Q: The target is a VapC family toxin from a type II toxin-antitoxin system of Cyanophyceae: MSEIIILDTHIWIWYINRELDQFPTSWLEIIETANQVRISPVSCYEVALAQQRGRLLLPSPVNQWFQEALEPSGISLLPLTPAIASSAVNLSPIHRDPFDRIIIATAIEYQAKLASIDGFFRQYPGLATLLMI

The starting design is a 93-residue minibinder: DPLEARRRRLSRTPAGRRRLLEEMRRQLADVEQVASPSAVERFRAGYEWARQNAGRLSPEEFAEAIQFLENAYGRIFRRHGRSYLHLYRAANQ

A model of the two together, with the target as the first chain:
Amino acid sequence: MSEIIILDTHIWIWYINRELDQFPTSWLEIIETANQVRISPVSCYEVALAQQRGRLLLPSPVNQWFQEALEPSGISLLPLTPAIASSAVNLSPIHRDPFDRIIIATAIEYQAKLASIDGFFRQYPGLATLLMI
Amino acid sequence: DPLEARRRRLSRTPAGRRRLLEEMRRQLADVEQVASPSAVERFRAGYEWARQNAGRLSPEEFAEAIQFLENAYGRIFRRHGRSYLHLYRAANQ
């Protein structure tokens, strides 16, 4: 049985940088035993932008960080498809951040578990059963 | 991707498959020392399945079985503070 876990951008950063007290400890075993752990390409954009703007301090240059943050860490990308982009635009206006909307739409498209601590995500129809508890 | 290219190359021959399986056996020993019991059990099951089926799998199927193990290893060792990329670079020489 293939199960996909999608990490939102904050969870991905915290996992890679080993800031493991920032999210529920029970998620660590779930991530370790998952069939697939994936991220959206928009999370890469968010990391690069946040670092460029001085809002995120990484322990290494961003391109080196990406090299370590993906395949060597057992994490891979899910594509941003036209269907996902369209679905993200059509989400209810509960959460306005386009990056988060793309991540939400990706989780719904793949019926993947979504690791996120964002309080607004629970309000989306069709997402509540996908959020990691 | 150097990991994917190497894995596919080695998965084409019996000798390459034996090399990958020996590497996974060493990774299993590492996993047994640090990972949770459920992560160990899942890794061990994947390793034993790949070993038992190595002769009948297509190159693509064998590579996929090895990829699952390599990905699990990366997540386990990212959590526990070892740089998987460093180990990967050393193994890929």

Where does it sit on the target?

A: Against a helix carrying the target's Leu28, Glu29, Ile31, Glu32 and Thr33, the following loop at Ala34 and Asn35, and another loop from Glu71 to Ile75. The target's Tyr15, Ile16, Arg18, Val37 and Glu68 also line this site, which mixes acidic side chains, nonpolar patches and accessible backbone. All structures and effects on binding here are computed predictions, not laboratory measurements.

Q: Rate the binder replacement A39V as positive, negative or null for affinity.

A: Positive, and by a large predicted margin. Ala39, in the binder's third helix, only grazes the target's Glu32 and Thr33. Valine rests against both and reaches target Glu29, so its extra methyl groups probably fill a gap between the helices. This mutant becomes the parent, on which further replacements are made.

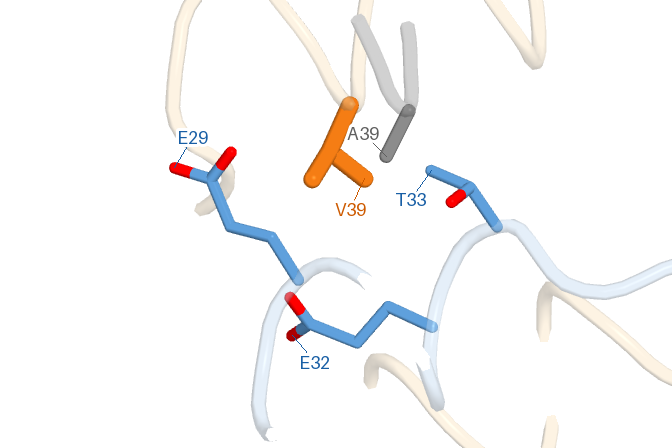
A39V, with the old side chain in gray, the new one in orange, and target Glu29, Glu32 and Thr33 in blue. Here and below, any dashes link polar atoms that lie close in one sampled model; a bond that most other predictions lack is treated as absent in the text.

Q: Suppose V39Y/L85I were present. Would this become a poorer binder?

A: Yes, a far poorer one in the prediction, with no reliable placement on the target. The binder's Val39 fits against the target helix, while its Leu85, in the fifth helix, has no consistent contact in this parent. Crowding by tyrosine is plausible, but this pair cannot separate the two effects.

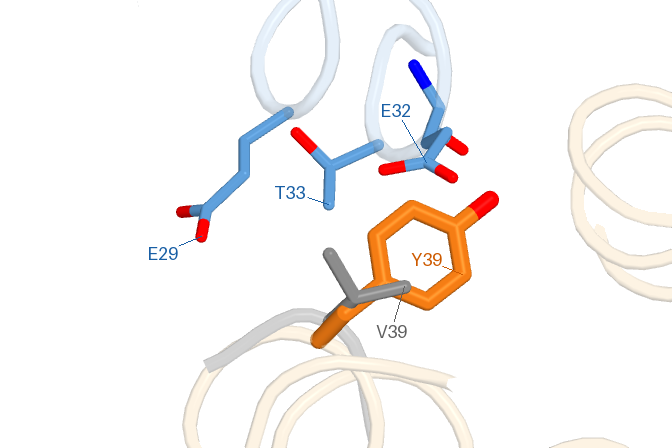
V39Y laid onto the parent's pose, beside target Glu29, Glu32 and Thr33.

Q: If R42S were made, would binding suffer?

A: Yes, it is expected to suffer. Arg42, in the binder's third helix, leans on target Thr33 and hydrogen-bonds to target Asn35. Serine keeps the Thr33 contact but loses the bond, presumably because it is too short to reach.

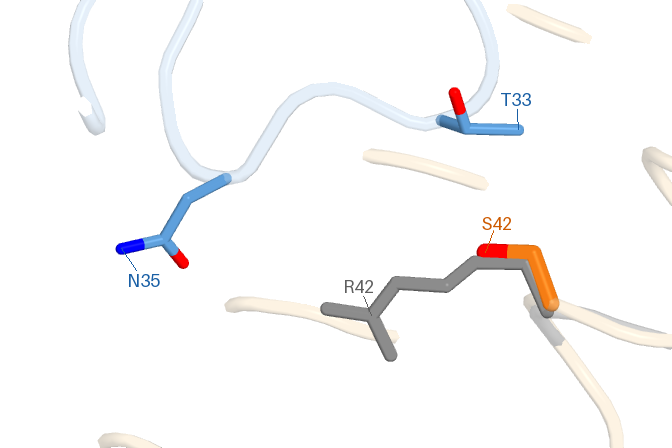
R42S with target Thr33 and Asn35.

Q: Tell me whether the I76K/Y88I mutant gains or loses affinity.

A: It loses a great deal of predicted affinity, and its position becomes uncertain. In the parent, binder Ile76 in the fourth helix lies against target Glu32, and binder Tyr88 in the fifth against target Pro72. Both contacts are altered at once, so either replacement could be responsible.

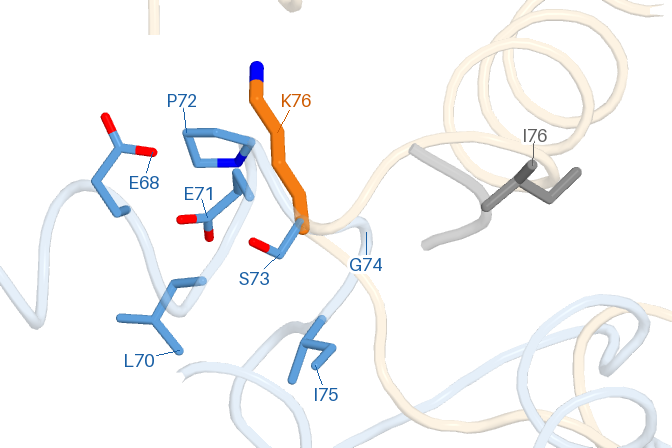
I76K laid onto the parent's pose, with target Glu68 and Leu70 through Ile75.

Q: How would you rate G74Q: positive, negative or null?

A: Strongly negative, the prediction says, and no dependable complex emerges. The binder's Gly74, in the fourth helix, skims the target's Pro72, Ser73 and Gly74. Having no side chain probably lets the helix approach this loop more closely than glutamine would allow.

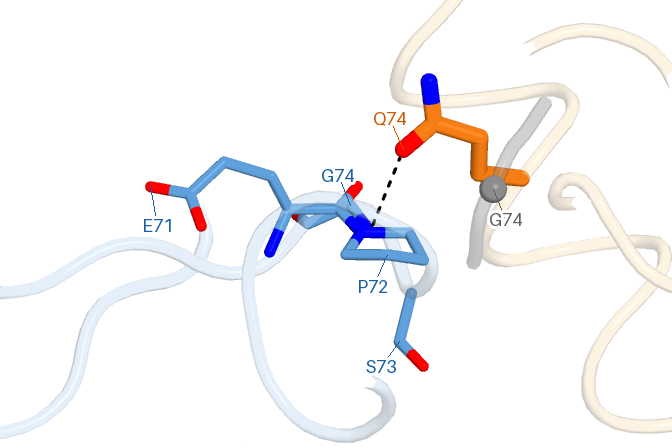
G74Q beside target Glu71, Pro72, Ser73 and Gly74.

Q: Suppose the binder carried N71G/Y84T. Would it be a poorer binder?

A: No, it is predicted to be a better one. At binder position 71, in the fourth helix, glycine retains only a trace of asparagine's contact with target Gly74. At 84, in the fifth, tyrosine's packing against target Pro72 gives way to a hydrogen bond from threonine to that proline's backbone. Binder Phe68 also gains contact with target Ala34. Smaller residues may let the binder settle more snugly, though neither can be credited alone. Both are carried forward in the new parent.

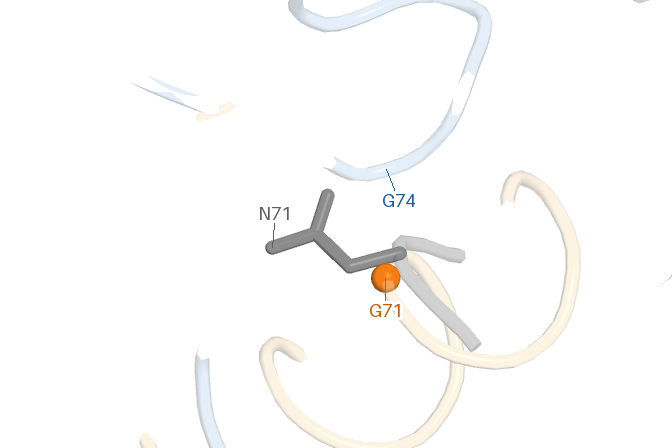
N71G with target Gly74.

Q: If G81P were made, would binding to the target suffer?

A: Yes, modelled binding suffers badly, leaving no trustworthy arrangement. Gly81 lies in the loop after the binder's fourth helix and just brushes target Arg18. So faint a contact explains little; the turn may need backbone angles that glycine permits and proline cannot adopt.

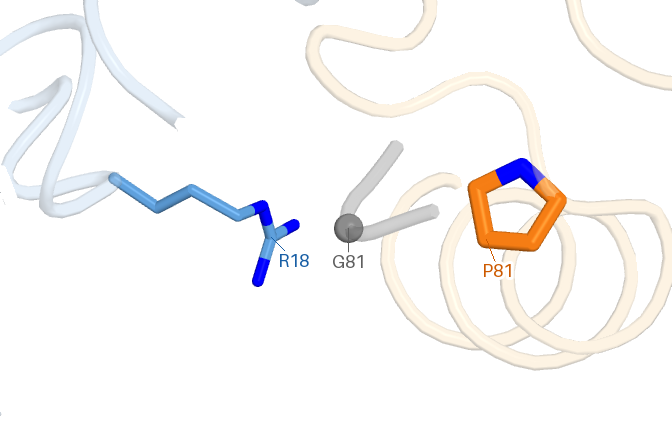
G81P laid onto the parent's pose, near target Arg18.

Q: Does the S36Y mutant gain or lose affinity?

A: It loses heavily, as computed. Ser36, in the loop before the binder's third helix, hydrogen-bonds to target Glu29, whereas tyrosine finds no lasting partner. The binder shifts, and its Arg75 loses contact with target Ile75. Tyrosine's hydroxyl probably sits too far out to stand in for serine's.

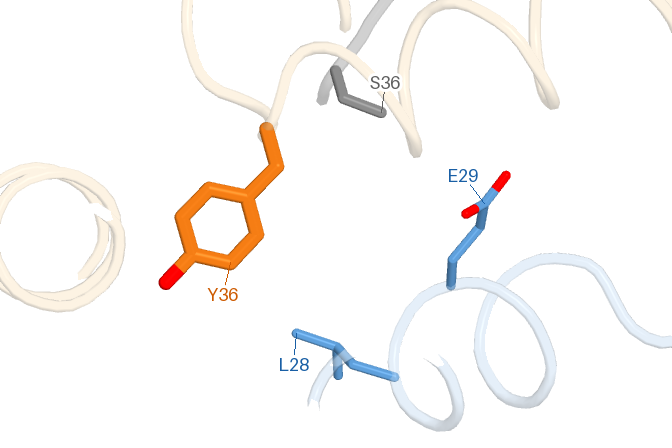
S36Y with target Leu28 and Glu29.

Q: Rate V39L as positive, negative or null for affinity.

A: Very negative in the prediction, which cannot place the binder with confidence. The parent's Val39 nestles against target Glu29 and Thr33. Leucine is also nonpolar, but it is longer and branches farther out, which suggests that shape matters here.

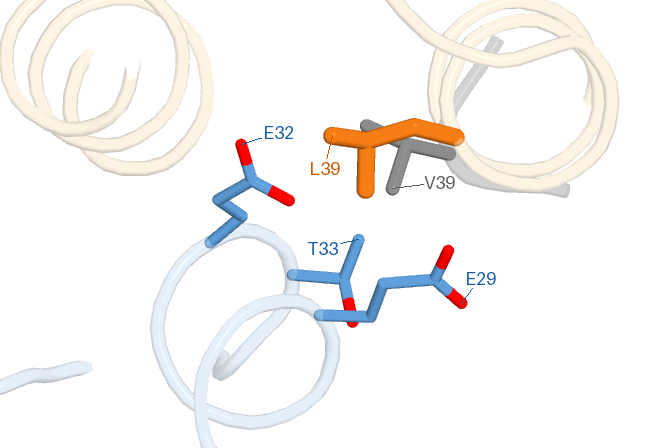
V39L laid onto the parent's pose, beside target Glu29, Glu32 and Thr33.

Q: Suppose V39A were present. Would the binder be poorer?

A: Yes, it is expected to be poorer. Returning to alanine trades valine's packing against target Glu29 and Thr33 for glancing contact with target Glu32 and Thr33, and binder Arg75 comes away from target Ile75. Alanine seems to underfill the space that leucine overfills.

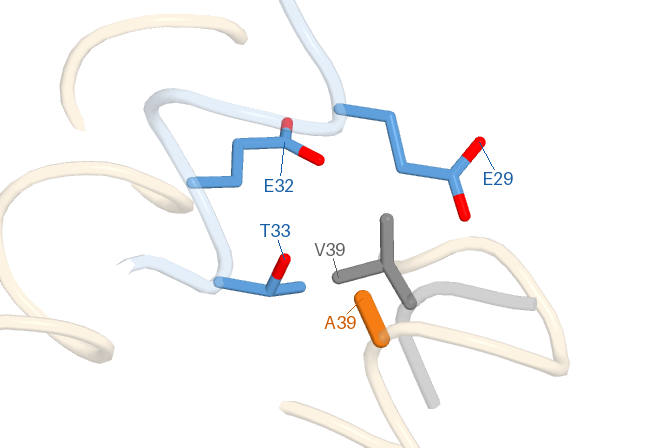
V39A with target Glu29, Glu32 and Thr33.

Q: Would binding suffer if F68E were made?

A: Yes, predicted binding falls sharply, with no well-defined complex. Phe68, in the binder's fourth helix, spreads over target Thr33, Ala34 and Asn35. Glutamate removes that broad nonpolar face and brings negative charge to an already acidic site, and either could account for the loss.

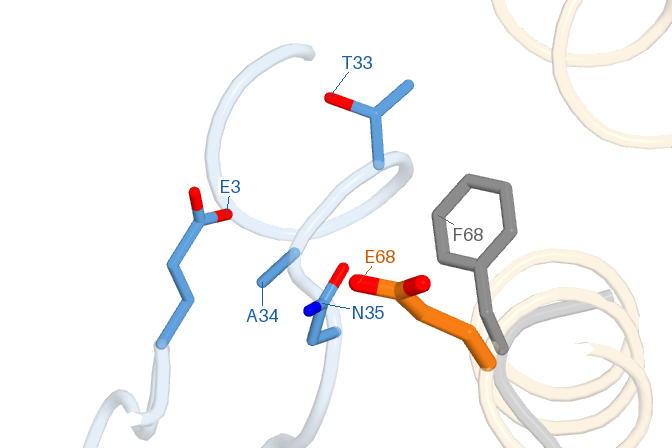
F68E laid onto the parent's pose, with target Glu3, Thr33, Ala34 and Asn35.

Q: Tell me whether R75P gains or loses affinity for the target.

A: It loses much of its computed affinity, and no convincing placement remains. Arg75, in the binder's fourth helix, lies against the target's Tyr15, Ile31, Val37, Gly74 and Ile75. Its side chain hydrogen-bonds to the target backbone at Ile31, Ala34 and Gly74, while its own backbone bonds to target Tyr15 and the backbone of target Ser73. Proline has neither the reach nor the donors for that network, and probably distorts the helix too.

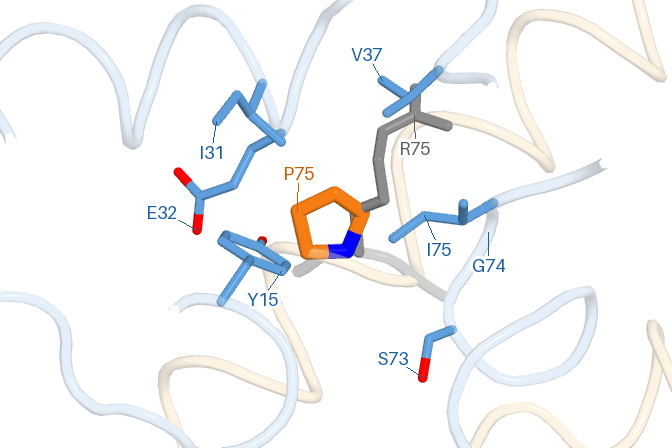
R75P laid onto the parent's pose, among target Tyr15, Ile31, Val37, Ser73, Gly74 and Ile75.

Q: Is Q67S/I76K positive, negative or null for affinity?

A: Negative by a wide predicted margin, with the binder's position unresolved. The binder's Gln67, in the fourth helix, hardly meets target Gln36 and Arg38, while its Ile76 rests on target Glu32. Both pairs containing I76K fare badly, which casts suspicion on lysine despite the nearby acid, but neither isolates it.

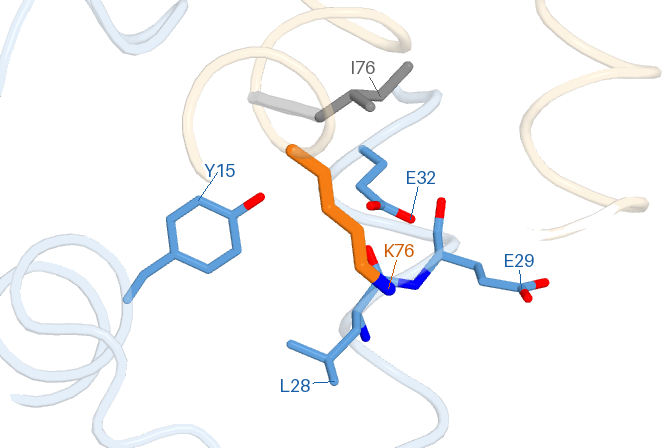
I76K laid onto the parent's pose, with target Tyr15, Leu28, Glu29 and Glu32.

Q: Suppose the binder had E32R/V39A. Would it bind more poorly?

A: Yes, more poorly, according to the prediction. Binder position 32, in the second helix, makes no sustained contact as glutamate or arginine, and Ala39 only brushes the target helix. Binder Arg78 gains a hydrogen bond to target Ser73, but binder Ser36 loses its bond to target Glu29, and binder Arg75 its contact with target Ile75. V39A alone gives a similar decline, so it may well explain this one.

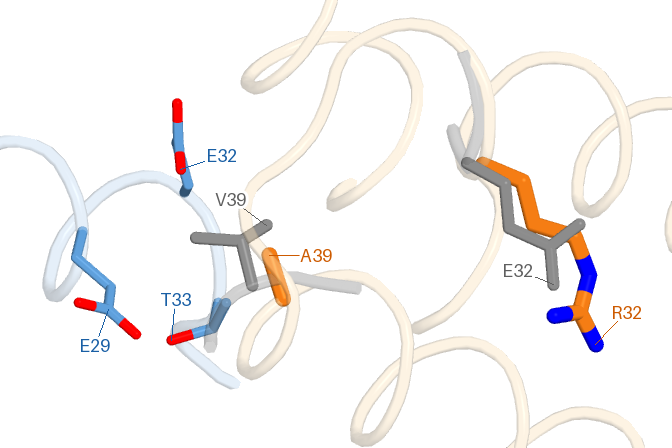
E32R/V39A with the target's Glu29, Glu32 and Thr33.

Q: If I76A were made, would binding suffer?

A: Yes, it is predicted to suffer greatly. Alanine scarcely reaches target Glu32, where isoleucine sits firmly. Binder Val39 also loses target Glu29, binder Phe68 loses target Ala34, and binder Arg75 loses its backbone bond to target Ser73. Binder Arg42 gains a bond to the backbone of target Thr33, but binder Glu4 nears the like-charged target Glu71. Isoleucine's bulk appears to keep the wider interface aligned.

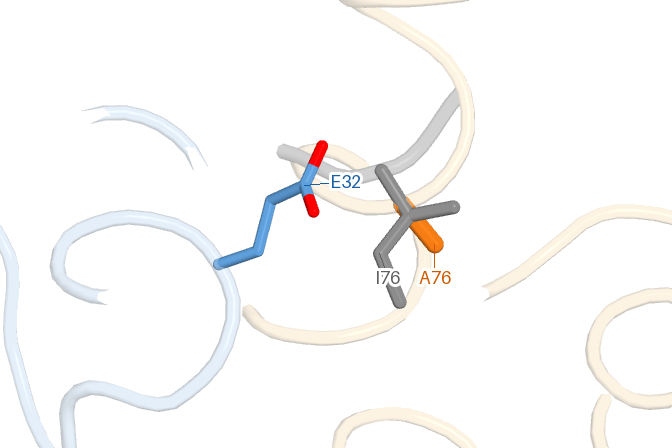
I76A with target Glu32.

Q: Tell me whether the V39Y mutant gains or loses affinity.

A: It shows a large predicted loss and has no reliable bound position. The ring is probably too big for the space valine occupies against target Glu29 and Thr33. This replacement alone would therefore be enough to explain the V39Y/L85I result.

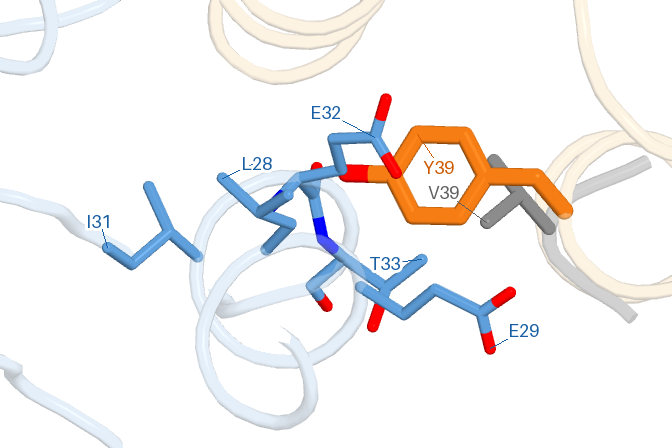
V39Y laid onto the parent's pose, with target Leu28, Glu29, Ile31, Glu32 and Thr33.

Q: Rate R42E/F68I as positive, negative or null.

A: Strongly negative as modelled, with no credible docked arrangement. In this parent, binder Arg42 touches target Thr33, and binder Phe68 covers target Thr33 through Asn35. Glutamate reverses a charge near an acidic helix, and isoleucine lacks phenylalanine's flat ring. Both could hurt, but their shares are unknown.

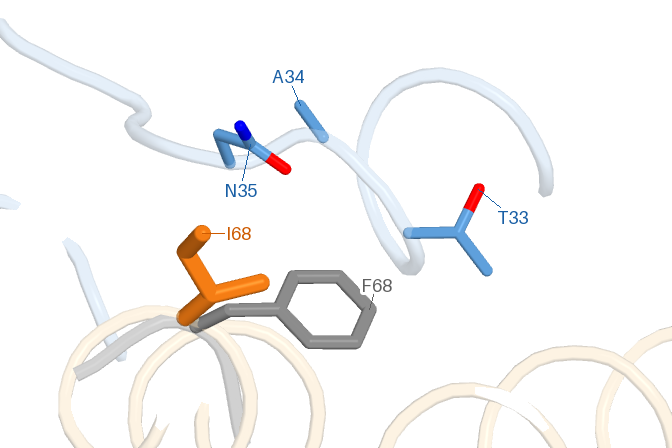
F68I laid onto the parent's pose, with target Thr33, Ala34 and Asn35.

Q: Suppose R82G were present. Would this become a poorer binder?

A: No, a better one by prediction, and it becomes the parent. Position 82, in the loop between the binder's fourth and fifth helices, has no persistent target contact before or after, so contacts do not explain the gain. Glycine might ease the turn.

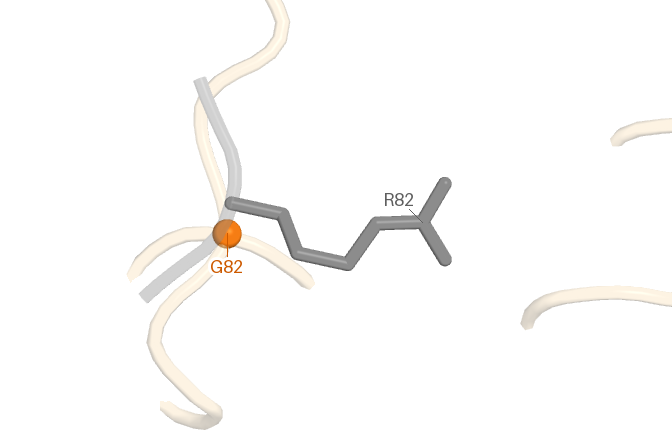
R82G, with no target residue close enough to be drawn.

Q: Which design comes out best overall?

A: The one carrying A39V/N71G/R82G/Y84T. It has a confidently modelled interface and is predicted to bind far better than the start.

Its sequence is: DPLEARRRRLSRTPAGRRRLLEEMRRQLADVEQVASPSVVERFRAGYEWARQNAGRLSPEEFAEAIQFLEGAYGRIFRRHGGSTLHLYRAANQ

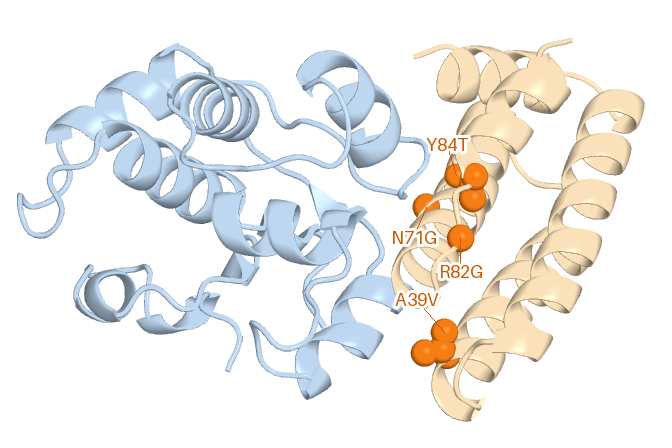
The whole final complex, with the target in pale blue, the binder in pale orange and the side chains that differ from the start as orange spheres.

Q: What does this target want from a binder?

A: The predictions favor an interface built on the binder's fourth helix: arginine at 75 to bond with the target's backbone, a bulky nonpolar isoleucine at 76 against target Glu32, and phenylalanine at 68 over target Ala34 and Asn35. Binder Arg78 and Arg79 add salt bridges to target Glu68 and Glu32, respectively, though no mutant tests them.

Along the target helix, they favor valine at binder position 39, where alanine seems too small and leucine and tyrosine too large. They also prefer a short hydrogen-bonding serine at 36 and a long arginine at 42. Around the fourth and fifth helices, they favor glycine at 74, 81 and 82, and Gly71 together with Thr84, which bonds to the backbone of target Pro72.

They argue against bulk at binder positions 36 and 74, proline at 75 or 81, an acid at 68, and trimming the side chain at 42 or 76.